User: The target is H/ACA RNA-protein complex component Gar1 from Archaeoglobaceae, and the binder is a nanobody. Each chain is numbered sequentially.
Target sequence: MLKRIGIVAKISKTGNIIVKAEYVPKIGADVVDKRLRKIGYVYDVIGPVSQPYVVVRPKDKNPDLSGSELFVVIEDGRGGKGKGKGGRKKGGRKGEGSRKGRNR
Starting binder sequence: QVQLVESGGGSVQAGGSLRLSCAASGSISGIYIMGWYRQAPGKQRELVAAIFDDDIALYADFVKGRFTISRDNAKNTVYLQMNSLKPEDTAVYYCKARVFPNPGSLERIDYWGQGTQVTVSS

Predicted complex (target, then binder):
């Protein structure tokens, strides 16, 4: 499940991406663009609750992302897991709501 | 342990300028970002400006080009040049440093200065 963080406001010389945030993700969460390409991970969150900024540490050096939308992948607890997944993953069912299926 | 000492606060009339300084000492090698926050009576502490270890700066929207954050690495000191001051800039200004003590970890520790008062009169 994708959740929009916000719009990229600034990029540092070392490539750290500063997002003016509308949603505050967990530190360490994977960050993707709207095409699901992995950009990096949430390195830090700074600023006041009324206007947080998210610092994203990039996986690779990327072209200028100024003005782009960035997203985090959120585990939703998969009420139906099926997740299917034949064996590979055993996701927890603990989310905010109830759950179903096995943990791993 | 990081110690932060602010200076440069005071009283000034609207339209005036002040320069705040924050000197860092102690175990400073792990600091990756330093910044200034402010708190007016009855309000929450809010970011004013921050500067990363690669010298990239971030400013709150209310700054609107009036303030400039900079650093002197030789003195481990961060500055906030405050121009075109307005009465609504009246607050206690706090220096903050954020440290990653272990490079492979996402753990982080915040250190705060004791604050310096800025008062801007009409």
Everything here, structures and outcomes alike, is computed; no assay has measured binding. The first design is R108V. Arg108, in the binder's CDR3, forms a salt bridge with target Asp44, packs against it, and hydrogen-bonds through its side chain to the backbone of target Tyr43. What does valine do?

Reply: The modelled interaction gets weaker, so the starting design remains the best design so far. The prediction no longer settles on a trustworthy arrangement, so no new contacts can be read for Val108. A likely reason is that valine has no charge to pair with Asp44.

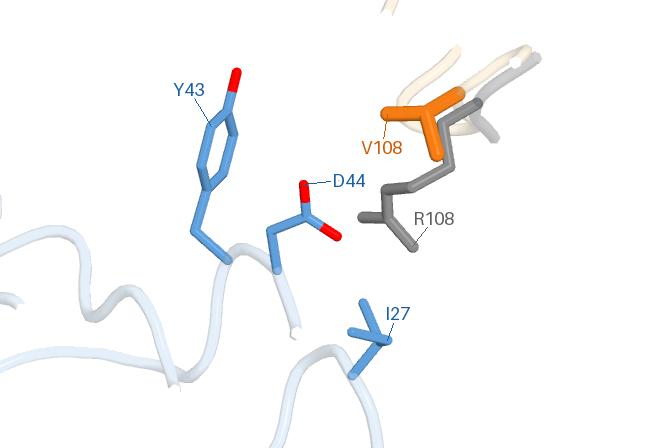
R108V laid onto the earlier pose, with the old side chain in gray, the new one in orange and target Ile27, Tyr43 and Asp44 in blue. Here and below, any dashes link polar atoms that lie close in one sampled model; the description keeps to bonds found in a majority of the models.

User: Next, L58D on the same starting design. Leu58 sits in CDR2 and packs against target Ile46 and Tyr53. How does aspartate fare there?

Reply: It ranks lower, and Leu58 stays. Asp58 has no reliably placed contacts. Its negative charge probably suits this greasy patch poorly, where leucine could rest against an isoleucine and a tyrosine ring.

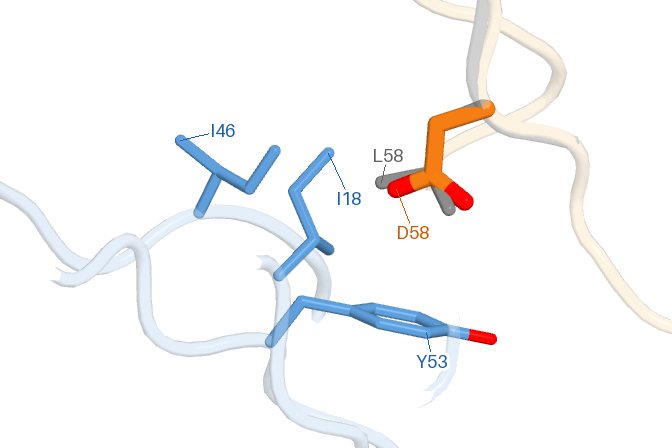
L58D laid onto the earlier pose, near target Ile18, Ile46 and Tyr53.

User: Now two CDR3 substitutions together, R98Q/F100H. Arg98 forms a salt bridge with target Asp44, while Phe100 packs against target Tyr43. What is the result?

Reply: The pair makes the modelled interaction weaker, and neither substitution is kept. Neither new side chain gets a dependable position. Losing Arg98's charge opposite Asp44 may contribute, but the design cannot divide the blame between the two.

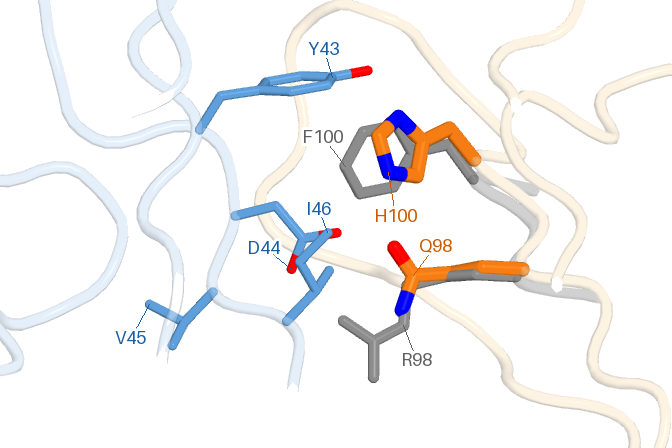
R98Q/F100H laid onto the earlier pose, near target Tyr43, Asp44, Val45 and Ile46.

User: Y32F/R98Q keeps Phe100 but changes CDR1 as well as CDR3. Tyr32 hydrogen-bonds to target Asp44, and Arg98 forms its salt bridge with the same residue. Does this rank higher or lower?

Reply: Lower, so the starting design still leads. The model offers no firm placement for Phe32 or Gln98. Phenylalanine lacks tyrosine's hydroxyl and glutamine lacks arginine's charge, so both changes plausibly cost polar contact with Asp44; their shares are unknown.

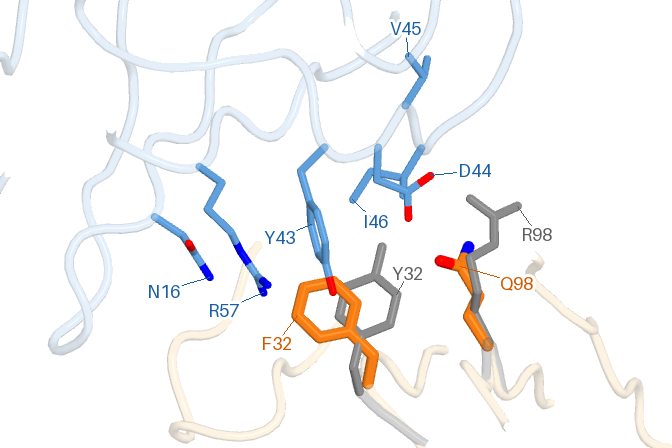
Y32F/R98Q laid onto the earlier pose, near target Asn16, Tyr43, Asp44, Val45, Ile46 and Arg57.

User: What about Y59A? Tyr59 is in CDR2 but has no steady contact with the target.

Reply: The ranking is essentially unchanged, and the substitution is not carried forward. Ala59 makes only a marginal approach to target Tyr53. The small effect probably reflects how little Tyr59 contributed directly.

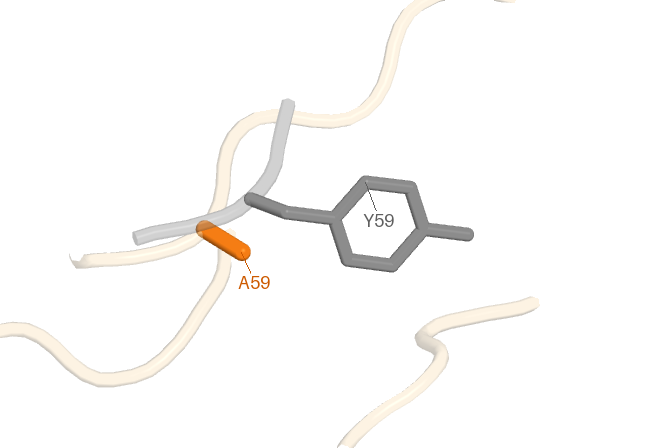
Y59A in CDR2, with no target residue close enough to be drawn.

User: Back to position 108, this time with R108Y. Arg108 still has its salt bridge and packing with target Asp44, plus the side-chain hydrogen bond to the backbone of Tyr43. Can tyrosine take over?

Reply: Not in this prediction: the design ranks lower, and Arg108 is retained. Tyr108 has no contacts that can be trusted. Tyrosine is large and can hydrogen-bond, but it lacks arginine's positive charge, which is the likelier loss beside Asp44.

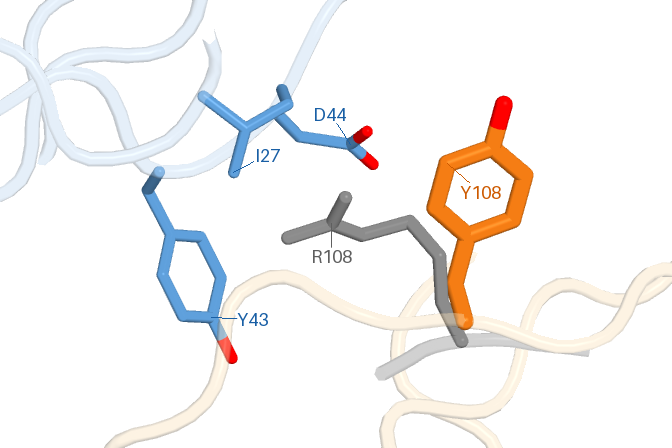
R108Y laid onto the earlier pose, near target Ile27, Tyr43 and Asp44.

User: R98I/R108I replaces both CDR3 arginines at once. Each forms a salt bridge with target Asp44, and Arg108 also reaches the backbone of Tyr43. What follows?

Reply: A weaker modelled interaction, leaving the starting design in place. Neither isoleucine is placed with confidence. The pair removes two positive charges facing one acidic residue, a plausible cause, though the separate effects remain unresolved.

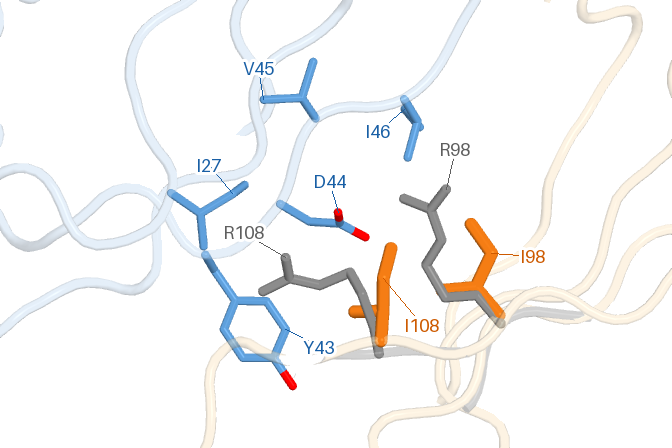
R98I/R108I laid onto the earlier pose, near target Ile27, Tyr43, Asp44, Val45 and Ile46.

User: Then Y32R, alone, in CDR1. Tyr32 hydrogen-bonds to target Asp44. Does a positive charge help here?

Reply: No, the design ranks lower and Tyr32 stays for now. No dependable contact is modelled for Arg32. Opposite charges alone would suggest a good match with Asp44, so the contacts do not explain this result.

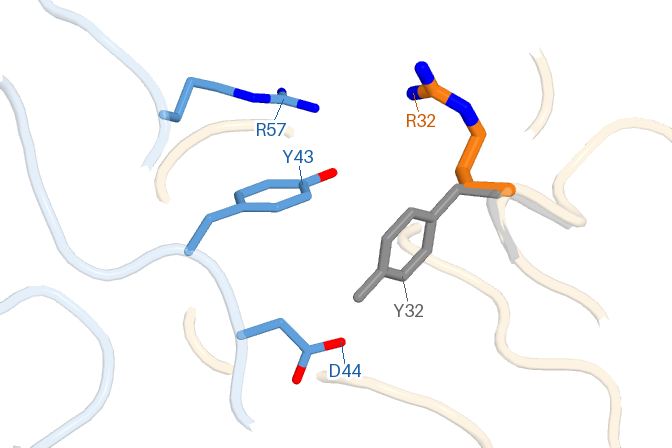
Y32R laid onto the earlier pose, near target Tyr43, Asp44 and Arg57.

User: At the same position, Y32Q swaps the tyrosine that hydrogen-bonds to target Asp44 for an uncharged polar residue. Where does it rank?

Reply: Higher. Y32Q is carried forward as the best design so far. Gln32 itself only grazes target Asn16 and Tyr43, but the pose shifts: Phe52 now packs against Asn16, and the Asp55 side chain hydrogen-bonds to the backbone of Lys13. The gain may therefore come from the resettled CDR2 more than from glutamine's own contacts.

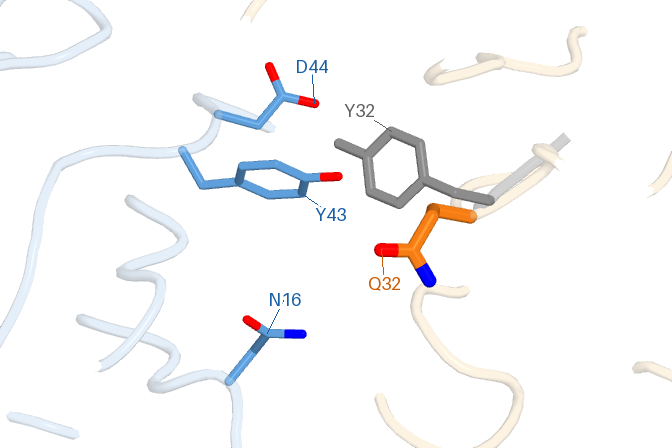
Y32Q in CDR1, near target Asn16, Tyr43 and Asp44.

User: With Gln32 in place, E107V changes a CDR3 residue that has no steady target contact. Does anything move?

Reply: The ranking hardly does, so Glu107 is kept. Val107 also lacks a steady contact. Binder Asp53 gains a hydrogen bond to target Asn16, without a clear predicted benefit.

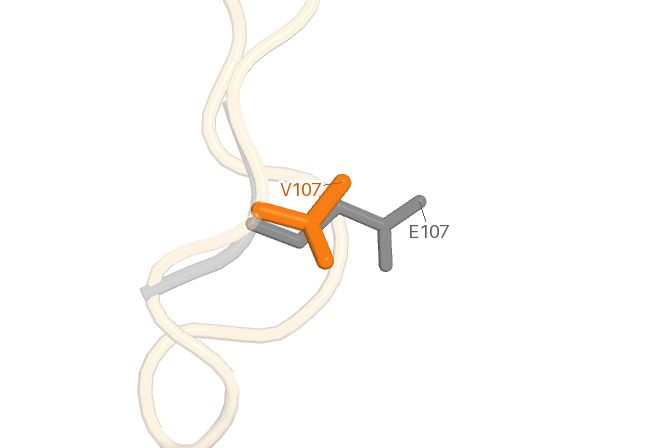
E107V in CDR3, with no target residue close enough to be drawn.

User: F100H/G104D comes next, both in CDR3. Phe100 packs against target Tyr43 and Asp44; Gly104 has no steady contact. What does the pair do?

Reply: It makes the modelled interaction stronger, and both substitutions are carried forward. His100 keeps the packing and adds hydrogen bonds to Tyr43 and Asp44, while Asp104 barely reaches target Arg57. Elsewhere, the Asp55 backbone bonds to Lys10, the Arg98 side chain bonds to the backbone of Val45, and Leu106 packs against Tyr43. Histidine's mix of aromatic and polar character probably helps, but the pair was not separated.

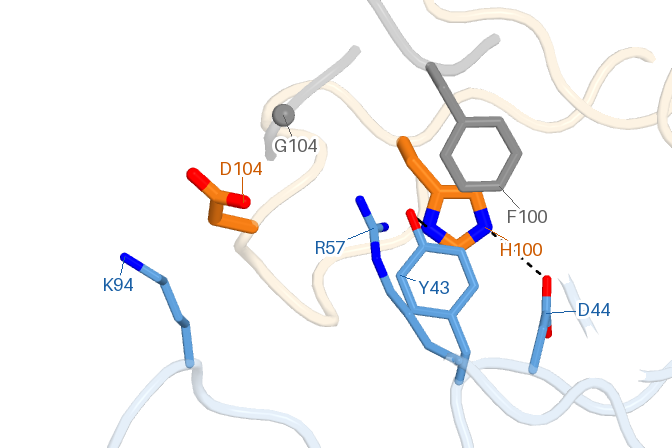
F100H/G104D in CDR3, near target Tyr43, Asp44, Arg57 and Lys94.

User: On that design, D55N/H100Y alters CDR2 and CDR3. Asp55 packs against target Lys13, bonds through its side chain to that residue's backbone, and through its own backbone to Lys10. His100 packs against and hydrogen-bonds to Tyr43 and Asp44. What now?

Reply: The design ranks far lower, and both original residues stay. Neither new residue has a reliable placement. Asparagine gives up a negative charge near two lysines, which may matter, but the drop cannot be assigned to either substitution.

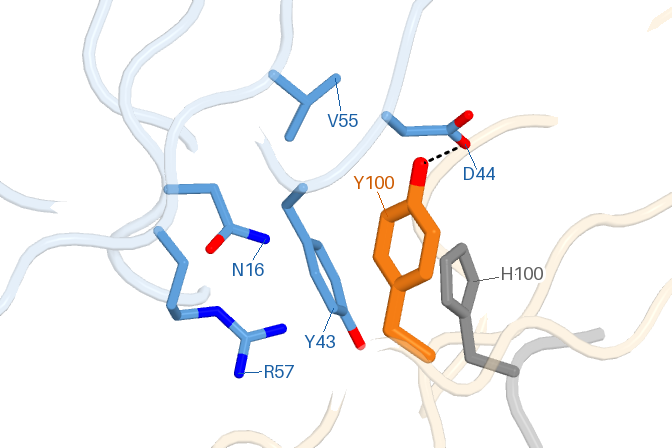
H100Y in CDR3, near target Asn16, Tyr43, Asp44, Val55 and Arg57.

User: I56T/R98H also spans CDR2 and CDR3. Ile56 packs against target Lys10, Ser12 and Ile18. Arg98 has its salt bridge with Asp44 and a side-chain hydrogen bond to the backbone of Val45. Does the pair hold up?

Reply: It ranks higher, becoming the best design so far with both substitutions. Thr56 still packs against Lys10 and Ser12, and its side chain bonds to the backbone of Lys13. His98 hydrogen-bonds to Asp44 and packs against it and Ile46. The pose shifts too: Gln32 engages Tyr43 and Ile33 reaches Asp44, while Leu47, Phe52 and Asp53 each lose a contact. Added polarity at position 56 fits its surroundings, though the credit is shared.

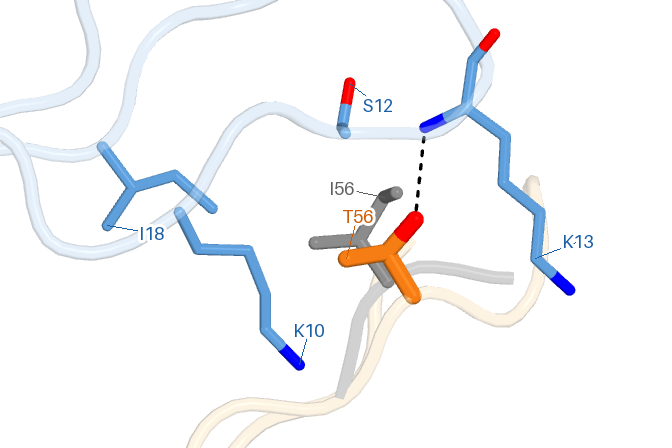
I56T in CDR2, with the old binder laid onto the new pose, near target Lys10, Ser12, Lys13 and Ile18.

User: A57Y/L58E puts two larger side chains side by side in CDR2. Ala57 hydrogen-bonds through its backbone to target Lys10, and Leu58 packs against Ile18 and Tyr53. What is predicted?

Reply: A far weaker interaction, so Ala57 and Leu58 remain. Yet Tyr57 keeps the backbone bond, Glu58 gains a salt bridge with Lys10 and a hydrogen bond to Tyr53 while still packing there, and the Tyr59 backbone also bonds to Tyr53. These added contacts do not explain the fall. Lost packing against Ile18 is one possible cost, and the pair leaves the source open.

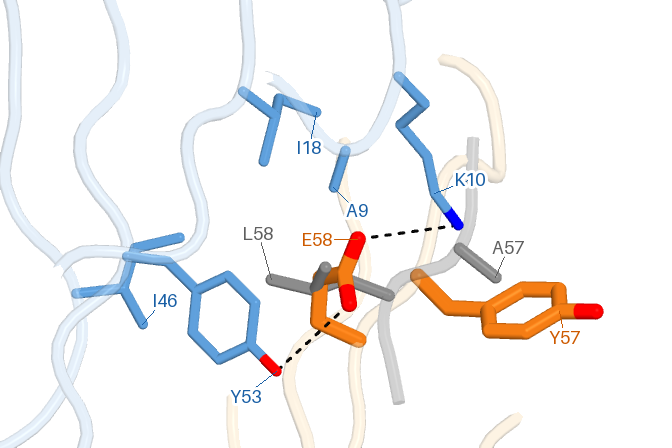
A57Y/L58E in CDR2, near target Ala9, Lys10, Ile18, Ile46 and Tyr53.

User: I33G/E107D pairs CDR1 with CDR3. Ile33 packs against target Asp44 and Ile46; Glu107 has no steady contact. How does this one rank?

Reply: Far lower, and neither substitution is kept. The model places neither new residue dependably. Glycine has no side chain to fill the space by Ile46, a likely loss, although E107D came along with it.

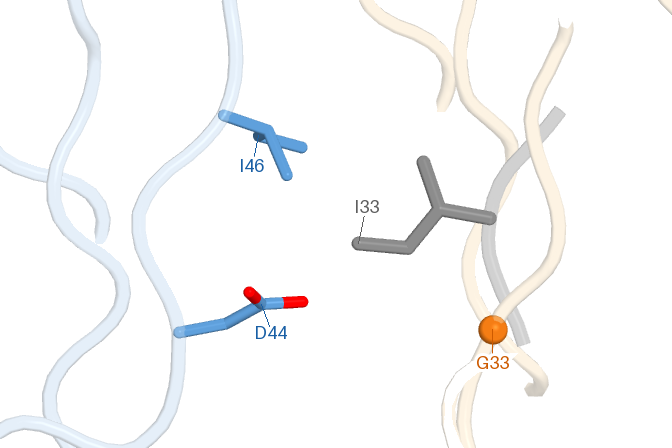
I33G in CDR1, near target Asp44 and Ile46.

User: I33V/A57T/D104G touches three loops. Ile33 packs against target Asp44 and Ile46, Ala57 bonds through its backbone to Lys10, and Asp104 barely reaches Arg57. What happens?

Reply: The modelled interaction gets stronger, and all three substitutions are carried forward. Val33 keeps Ile46 but not Asp44, Thr57 keeps the backbone bond, and Gly104 has no steady contact. The pose shifts: Tyr37 and Leu47 pack against Pro48, and the Arg108 side chain again bonds to the backbone of Tyr43. Leu47 lets go of Ile46 and Gly47, and Gln32 of Tyr43. Valine probably works because it remains hydrophobic, but the three effects are not separated.

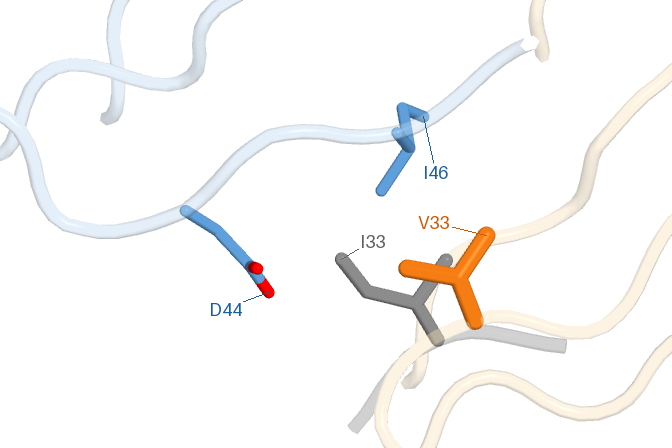
I33V in CDR1, near target Asp44 and Ile46.

User: Which design is best overall, and what does this target want from a binder?

Reply: This last design is the overall best, predicted to rank far above the start. It carries Y32Q, I33V, I56T, A57T, R98H and F100H; position 104 is glycine again.
Final binder sequence: QVQLVESGGGSVQAGGSLRLSCAASGSISGIQVMGWYRQAPGKQRELVAAIFDDDTTLYADFVKGRFTISRDNAKNTVYLQMNSLKPEDTAVYYCKAHVHPNPGSLERIDYWGQGTQVTVSS

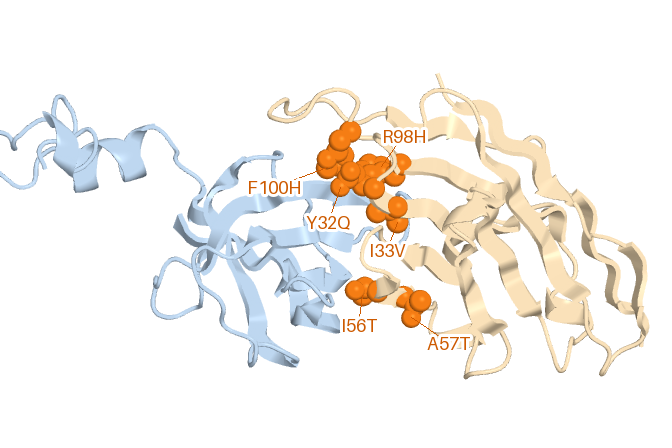
The whole final complex, with the target in pale blue, the binder in pale orange and the side chains that differ from the start as orange spheres.

The predictions favor a binder that answers target Asp44 with polar and positive side chains while covering the hydrophobic surface around Ile18, Ile46, Tyr53 and Val55. Keep arginine at 108: valine and tyrosine each rank lower there, as does isoleucine paired with R98I. Histidine at 98 and 100 suits the final setting, but both arrived in pairs, and F100H ranked lower alongside R98Q, so context matters.

On the hydrophobic side, keep leucine at 58 and avoid acids: aspartate alone ranks lower, and glutamate does so with A57Y. Phe52, never varied, covers Ile18, Ile46 and Val55. Position 33 favors a hydrophobic side chain such as valine over glycine, with the caveat that both came in combinations. Threonine at 56 can serve Lys10, Ser12 and the Lys13 backbone, while untested Asp54 and Asp61 face the polar, lysine-bearing edge.

At 32, glutamine is favored over tyrosine and arginine, even though it has no listed contact in the final pose. Positions 59 and 107 tolerate Y59A and E107V with little change, so they offer little leverage. Above all, a new salt bridge is not enough if it costs hydrophobic fit, as A57Y/L58E cautions without proving.